# A nanobody against a DUF4936 domain

## The starting interface

The starting design was a 125-residue nanobody (VHH) that rested all three of its binding loops on a DUF4936 domain-containing protein from Rhodocyclales, covering a helix and the strands beside it. All structures and binding effects described here were computed, and none was measured.

Target: MTSTPVLGLYIYYRLRADLDADIAHASVRAMQAALERATGIAGRLLQRADDASTWMEIYEGVTEHAAFMHALERETAAHQLADVLASGSVRHLECFMEKR

Starting binder: AVQLQASGGGFVQPGGSLRLSCAASGFFFSLFSMGWFRQAPGKEREFVSAISWTEGTTYYADSVKGRFTISRDNSKNTVYLQMNSLRAEDTATYYCAATAWNDVGLRTKEPYNYWGQGTQVTVSS

Here is the predicted structure of the unmutated complex.
Amino acid sequence: MTSTPVLGLYIYYRLRADLDADIAHASVRAMQAALERATGIAGRLLQRADDASTWMEIYEGVTEHAAFMHALERETAAHQLADVLASGSVRHLECFMEKR
Amino acid sequence: AVQLQASGGGFVQPGGSLRLSCAASGFFFSLFSMGWFRQAPGKEREFVSAISWTEGTTYYADSVKGRFTISRDNSKNTVYLQMNSLRAEDTATYYCAATAWNDVGLRTKEPYNYWGQGTQVTVSS
Repeated sequence: MTSTPVLGLYIYYRLRADLDADIAHASVRAMQAALERATGIAGRLLQRADDASTWMEIYEGVTEHAAFMHALERETAAHQLADVLASGSVRHLECFMEKR
Repeated sequence: AVQLQASGGGFVQPGGSLRLSCAASGFFFSLFSMGWFRQAPGKEREFVSAISWTEGTTYYADSVKGRFTISRDNSKNTVYLQMNSLRAEDTATYYCAATAWNDVGLRTKEPYNYWGQGTQVTVSS
């Protein structure tokens, strides 16, 4: 196959306990809206079923890999999403493609 | 399984050169940024160099800039660290690492999901 694979990006992290979760939620949703405006990729936001402080962002259908990553990194910084994390936590990124 | 196999370490005199290699398998190498870190006994693991996956942008710790060159060969799933003008303070175990991030946090160890076992570099008279 000579075409670029379609990717899913899965970002998970723990939230700081001393921040109102609604504030963190609004910040992530604002970033996802800006990212969708720039890329056309709508994000999802999930909470771990057995740990309310662990969230996952999901971005699927990504074909413009470099452009999407640049936009994701830009909007993540612009919305200061590192500031919502628990001490020692980072935004972990896993990248998947369809199993063929 | 993801594997990062670092090699090319050895003993070298001050002012000498070594080239480290890190062969990767078990992931789609061209979609990952690669980094080199090092750790001397009793010290924390520290950033040495990284290369991004989208444009191949390179990053260097101040202590190695101008002496070390990182490069990658996507056709061989391998990242390299050319180390010139080696000094005694470069003595350490060198680890390669991989992250799917392109530009965020490449200078710190935390975003890197996969780590090699390391290769020893010893610089002494």

Numbering is sequential along each chain and follows no antibody scheme. In the binder's CDR1, F28 lay against target P5 and M97, and L31 against target L7. CDR2 followed the target helix, with W53 on its H65 and M69, T54 on its A66, and E55 hydrogen-bonded to its H70.

In CDR3, W101 sat between the helix and the strands, while the backbone of residues 102–104 hydrogen-bonded to target E73. Binder A100 and E110 touched target L93 and V90 respectively, and binder N113 hydrogen-bonded to target E94 and the L93 backbone.

Each round made substitutions in the working design, the best binder so far, and was judged against it.

## CDR3 beside the target helix

In round 1, introducing V104L increased the binder's predicted affinity. Valine had packed against target E73. Leucine kept that contact and the backbone hydrogen bond, and also reached target T76, so its extra length probably covered more of the surface. This variant became the working design.

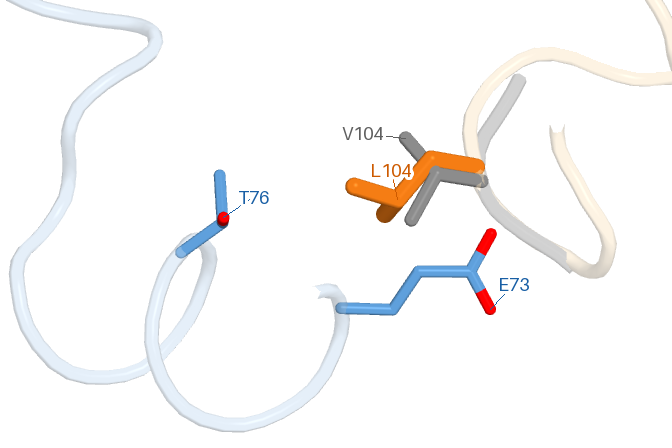
V104L beside target E73 and T76, with the old side chain in gray, the new one in orange and target residues in blue. The close-ups each come from a single predicted structure, whose polar contacts are dashed; the text goes by what most predictions agree on, which may be fewer bonds.

Following W101E in round 2, the complex showed severely impaired binding in the prediction. Tryptophan had packed against target I11, M69, L72, E73, R91 and L93, and hydrogen-bonded to the R91 backbone. The variant had no reliable pose, plausibly because a small, charged side chain suits this largely nonpolar pocket poorly.

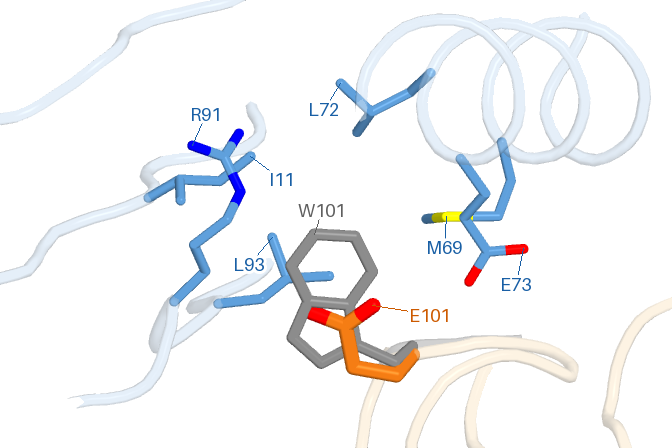
W101E laid onto the earlier pose, among target I11, M69, L72, E73, R91 and L93.

## CDR1, CDR2 and the pocket beside the helix

The L31N variant of round 3 was predicted to be far less able to bind. In the working design, leucine touched target L7 and H65, linking a strand to the helix. Asparagine is similar in size but polar, and may have been a poor partner for L7. The variant could not be placed with confidence.

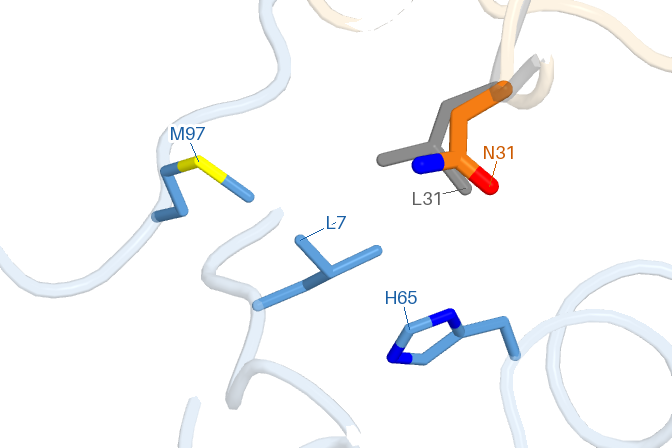
L31N overlaid on the earlier pose, near target L7, H65 and M97.

When W53S was made in round 4, computed affinity fell steeply. The broad ring had covered target H65, A66 and M69, whereas serine held no lasting contact. Binder T54 gained a hydrogen bond to target H70, which apparently could not repay the lost packing.

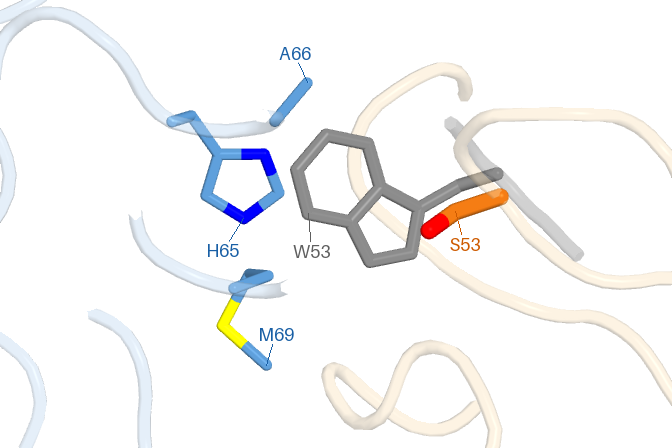
W53S beside target H65, A66 and M69.

Introducing L31H in round 5 greatly decreased predicted affinity, and the binding geometry became uncertain. Histidine is flatter and more polar than the leucine that had met target L7 and H65. Together with L31N, this suggested a preference for an aliphatic side chain there.

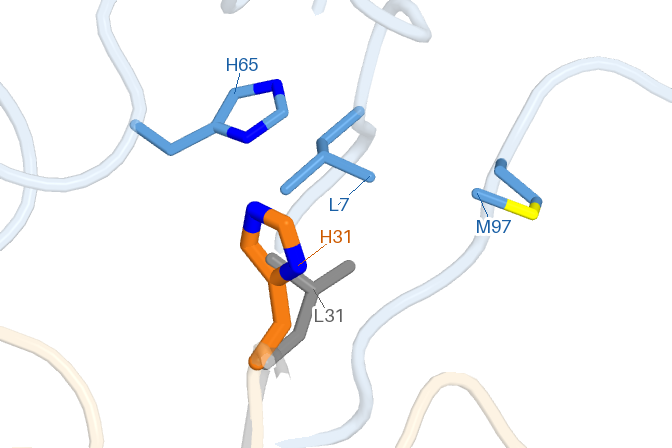
L31H laid onto the earlier pose, with target L7, H65 and M97.

Following W101P in round 6, modelled binding was badly impaired, and no dependable pose emerged. Proline can neither span the pocket from target M69 to L93 nor donate a hydrogen bond to the R91 backbone. Its rigid ring may also have distorted CDR3.

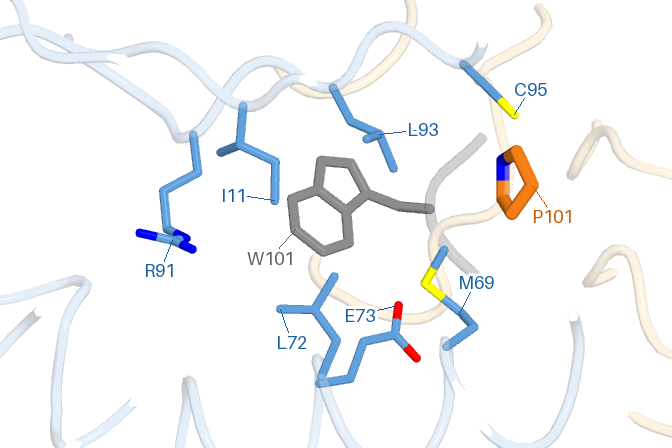
W101P overlaid on the earlier pose, among target residues including I11, M69, R91, L93 and C95.

The round 7 variant, combining T54N and E55D, was predicted to be much less able to bind. Threonine had packed against target A66 and H70, and glutamate had hydrogen-bonded to H70. Asparagine lacks threonine's methyl group and aspartate has less reach than glutamate, so either could have mattered. With both changed and the pose unresolved, neither could be singled out.

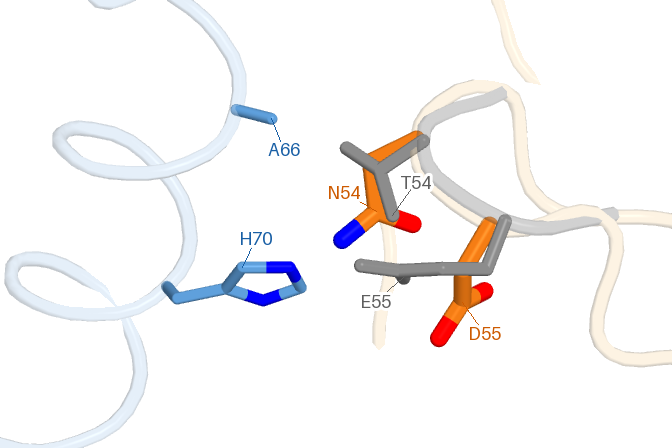
T54N and E55D laid onto the earlier pose, beside target A66 and H70.

With W53V in round 8, expected affinity dropped sharply, and the complex could not be modelled reliably. Valine is nonpolar, but probably too small to cover target H65, A66 and M69 as tryptophan had. Read alongside W53S, this pointed to a need for broad surface area.

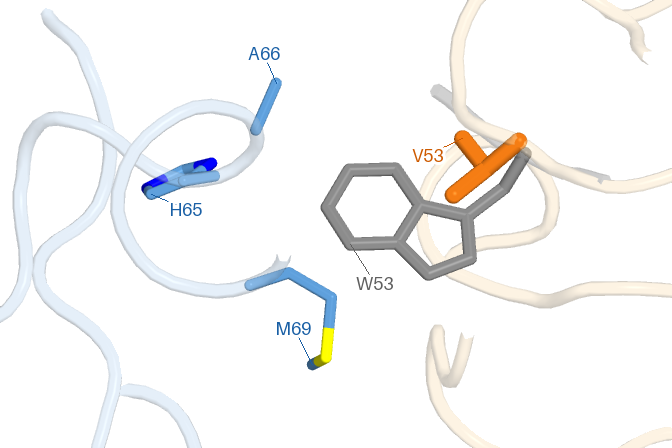
W53V overlaid on the earlier pose, beside target H65, A66 and M69.

Introducing W101Q in round 9 greatly reduced computed affinity and left no trustworthy pose. Glutamine is neutral, so charge alone was unlikely to explain the earlier glutamate result. Both substitutions removed the large ring that had lain between target M69 and L93.

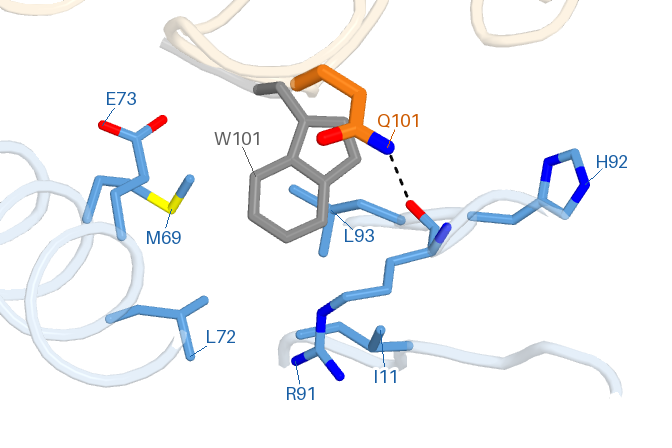
W101Q among target I11, M69, L72, E73, R91, H92 and L93.

Following F28I and T54L in round 10, the complex showed weaker predicted binding. Isoleucine retained phenylalanine's contact with target M97. Leucine at 54 kept target A66 but exchanged H70 for M69, while binder W53 lost its packing against target H65 and A66. The leucine may have crowded its neighbor, although the paired substitutions prevented a firm assignment.

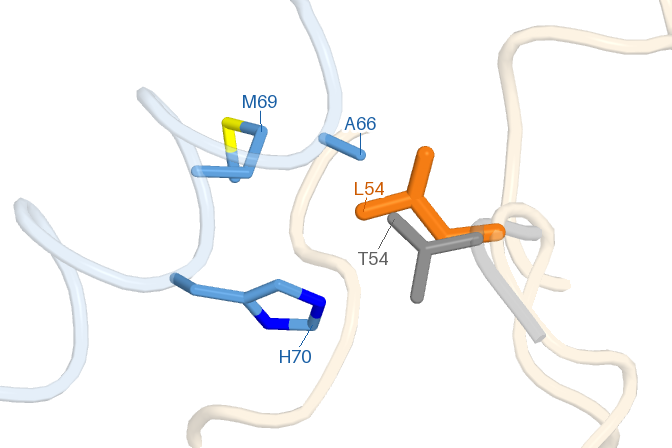
T54L beside target A66, M69 and H70.

The W101M variant of round 11 was expected to be far less able to bind, and its placement was uncertain. Methionine is hydrophobic, but offers neither a flat ring nor a donor for the target R91 backbone. Hydrophobicity alone seemed insufficient. The working design still carried only V104L.

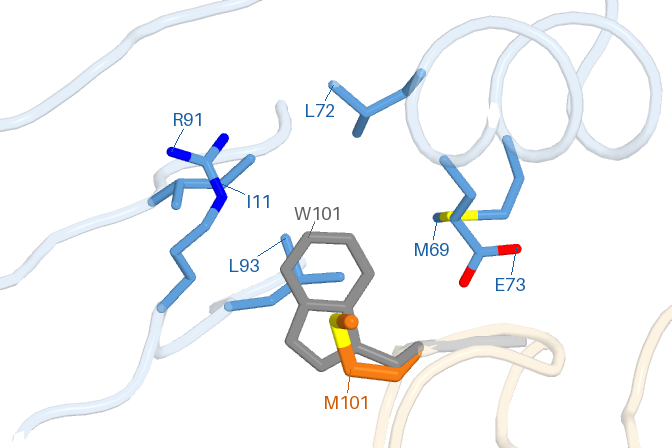
W101M laid onto the earlier pose, among target I11, M69, L72, E73, R91 and L93.

## CDR3 and CDR1 across the strands and helix

When E110D and Y114R were made in round 12, predicted affinity was roughly preserved. Aspartate touched target V90 as glutamate had. Arginine formed a salt bridge with target E94, where tyrosine had made no persistent contact. Exposed salt bridges often yield little because water already stabilizes both charges, though the two substitutions might also have offset each other. Neither was kept.

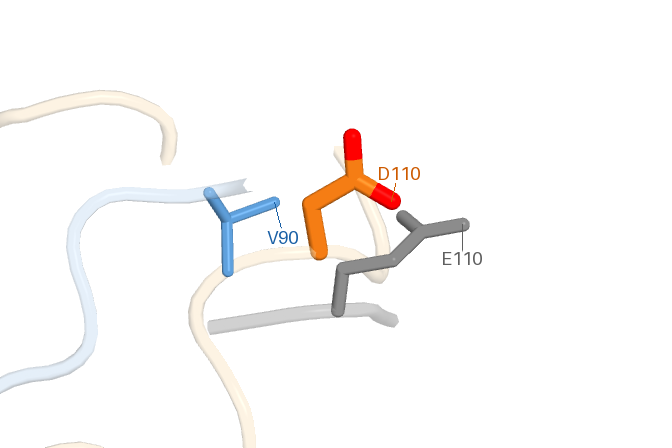
E110D beside target V90.

Introducing F28R and N102A in round 13 increased computed affinity. Arginine still packed against target M97, and alanine preserved the hydrogen bond to target E73, which needs only the backbone. At target H70, binder T54 gained a hydrogen bond while binder E55 exchanged its own for packing. These small shifts did not clearly explain the gain, and neither substitution was tested alone. Both entered the working design.

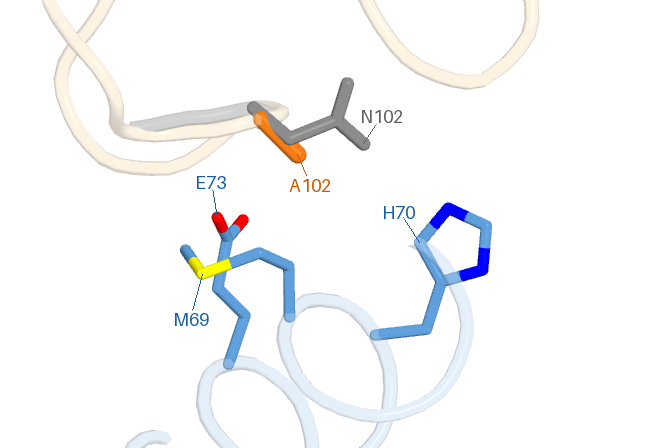
N102A near target M69, H70 and E73.

Following L31P in round 14, predicted binding was severely impaired, with no well-defined pose. Leucine had rested against target L7. Proline is nonpolar too, but it is shorter and restricts the backbone, so it may have both lost that contact and reshaped CDR1.

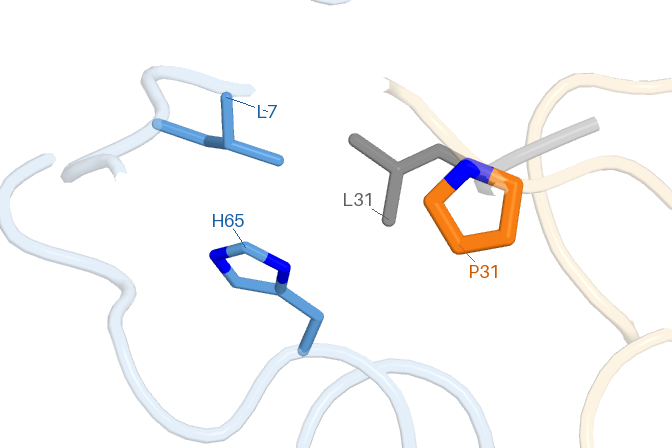
L31P near target L7 and H65.

The round 15 variant, carrying W101F and R107N, was predicted to be far less able to bind and could not be positioned reliably. Phenylalanine is aromatic, but smaller than tryptophan and unable to donate its hydrogen bond to target R91. Binder R107 had made no stable target contact, so position 101 was the likelier cause, although the round did not isolate it.

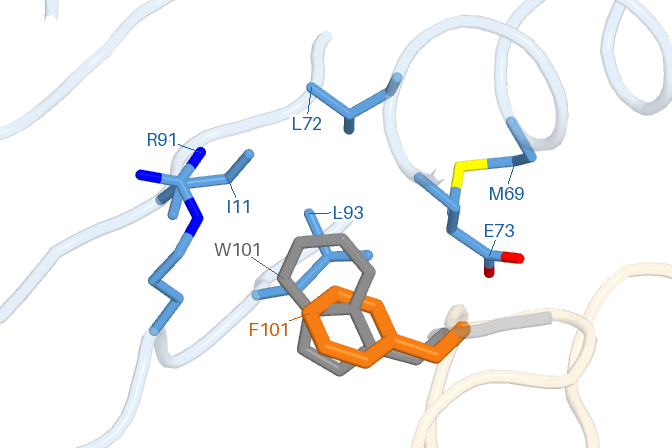
W101F among target I11, M69, L72, E73, R91 and L93.

## CDR3 around target V90 and R91

With P111Y in round 16, modelled affinity climbed. Proline had only grazed target V90, whereas tyrosine packed against both V90 and R91. An aromatic ring can lie against valine and the aliphatic part of arginine, and this broader coverage of the target loop probably supplied the gain. P111Y joined the working design.

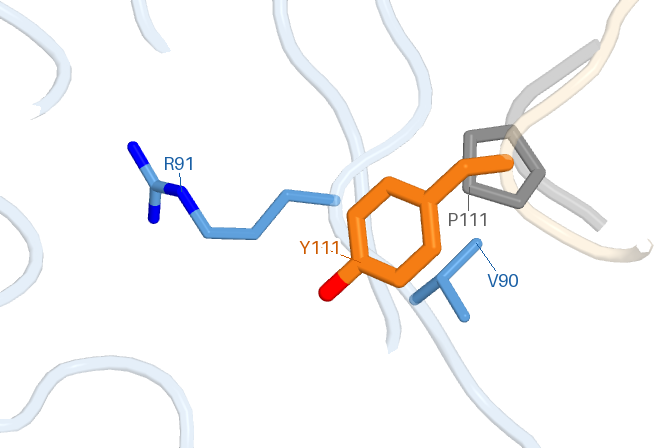
P111Y beside target V90 and R91.

Introducing E110Q in round 17 left predicted affinity essentially unchanged. Glutamine met target V90 just as glutamate had, suggesting that this contact did not depend on charge. The working design retained E110.

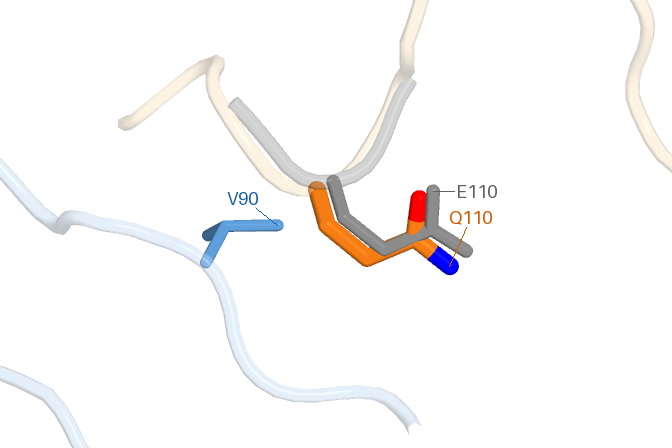
E110Q beside target V90.

Following W101R and N113S in round 18, computed binding was much poorer, and no reliable pose was found. Arginine would bring a charge into the pocket lined by target I11, M69 and L93. Serine might be too short to keep asparagine's hydrogen bonds to target E94 and the L93 backbone. Earlier rounds suggested that losing tryptophan could suffice, so the effect of N113S remained unknown.

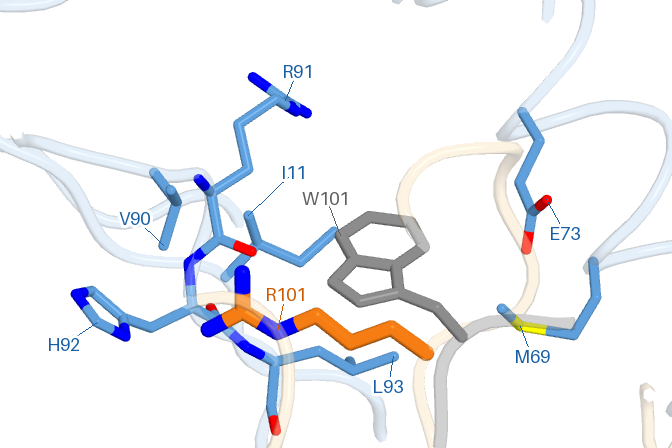
W101R laid onto the earlier pose, among target residues including I11, M69, E73, R91 and L93.

In round 19, W101M was made in the updated working design and was again predicted to leave the binder far less able to bind. This time a pose was obtained. Methionine touched target E73 and L93 but lost tryptophan's packing against I11, M69, L72 and R91, along with the hydrogen bond. A new contact between binder R28 and target P5 apparently could not compensate, and the variant was set aside.

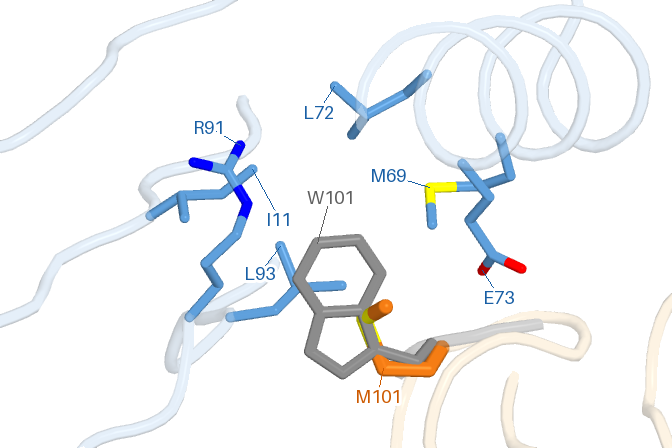
W101M among target I11, M69, L72, E73, R91 and L93.

## The whole interface

The best design was that of round 16, carrying F28R, N102A, V104L and P111Y. Its interface was modelled with confidence, and its predicted binding was far better than that of the start.

Final binder: AVQLQASGGGFVQPGGSLRLSCAASGFRFSLFSMGWFRQAPGKEREFVSAISWTEGTTYYADSVKGRFTISRDNSKNTVYLQMNSLRAEDTATYYCAATAWADLGLRTKEYYNYWGQGTQVTVSS

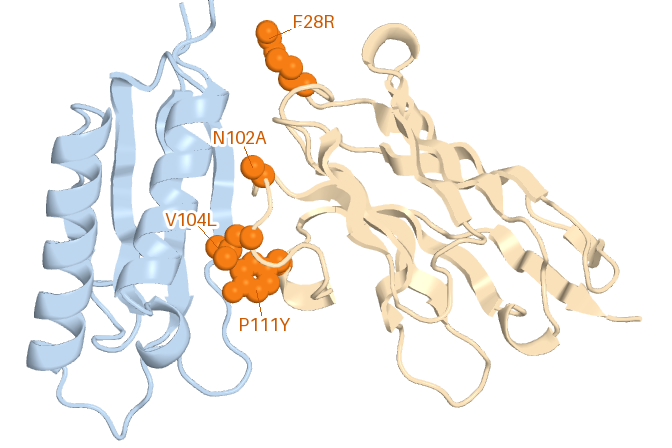
The final complex, with the target in pale blue, the binder in pale orange and side chains that differ from the start as orange spheres.

The predictions favored a binder anchored by W101, W53 and L31. Position 101 called for a large ring with a hydrogen-bond donor, filling the pocket between helix and strands and reaching the target R91 backbone. Position 53 appeared to need a broad face over target H65, A66 and M69, and position 31 an aliphatic side chain long enough to meet target L7.

Around these anchors, the predictions favored leucine at 104 beside target E73 and tyrosine at 111 over target V90 and R91. They also favored R28 and A102 as a pair, and keeping T54 and E55 together near target H70. Position 110 tolerated conservative changes, and the variant with an added salt bridge to target E94 brought no net gain. The substitutions to avoid were polar residues or proline at 31, small side chains at 53, and every tested replacement of W101.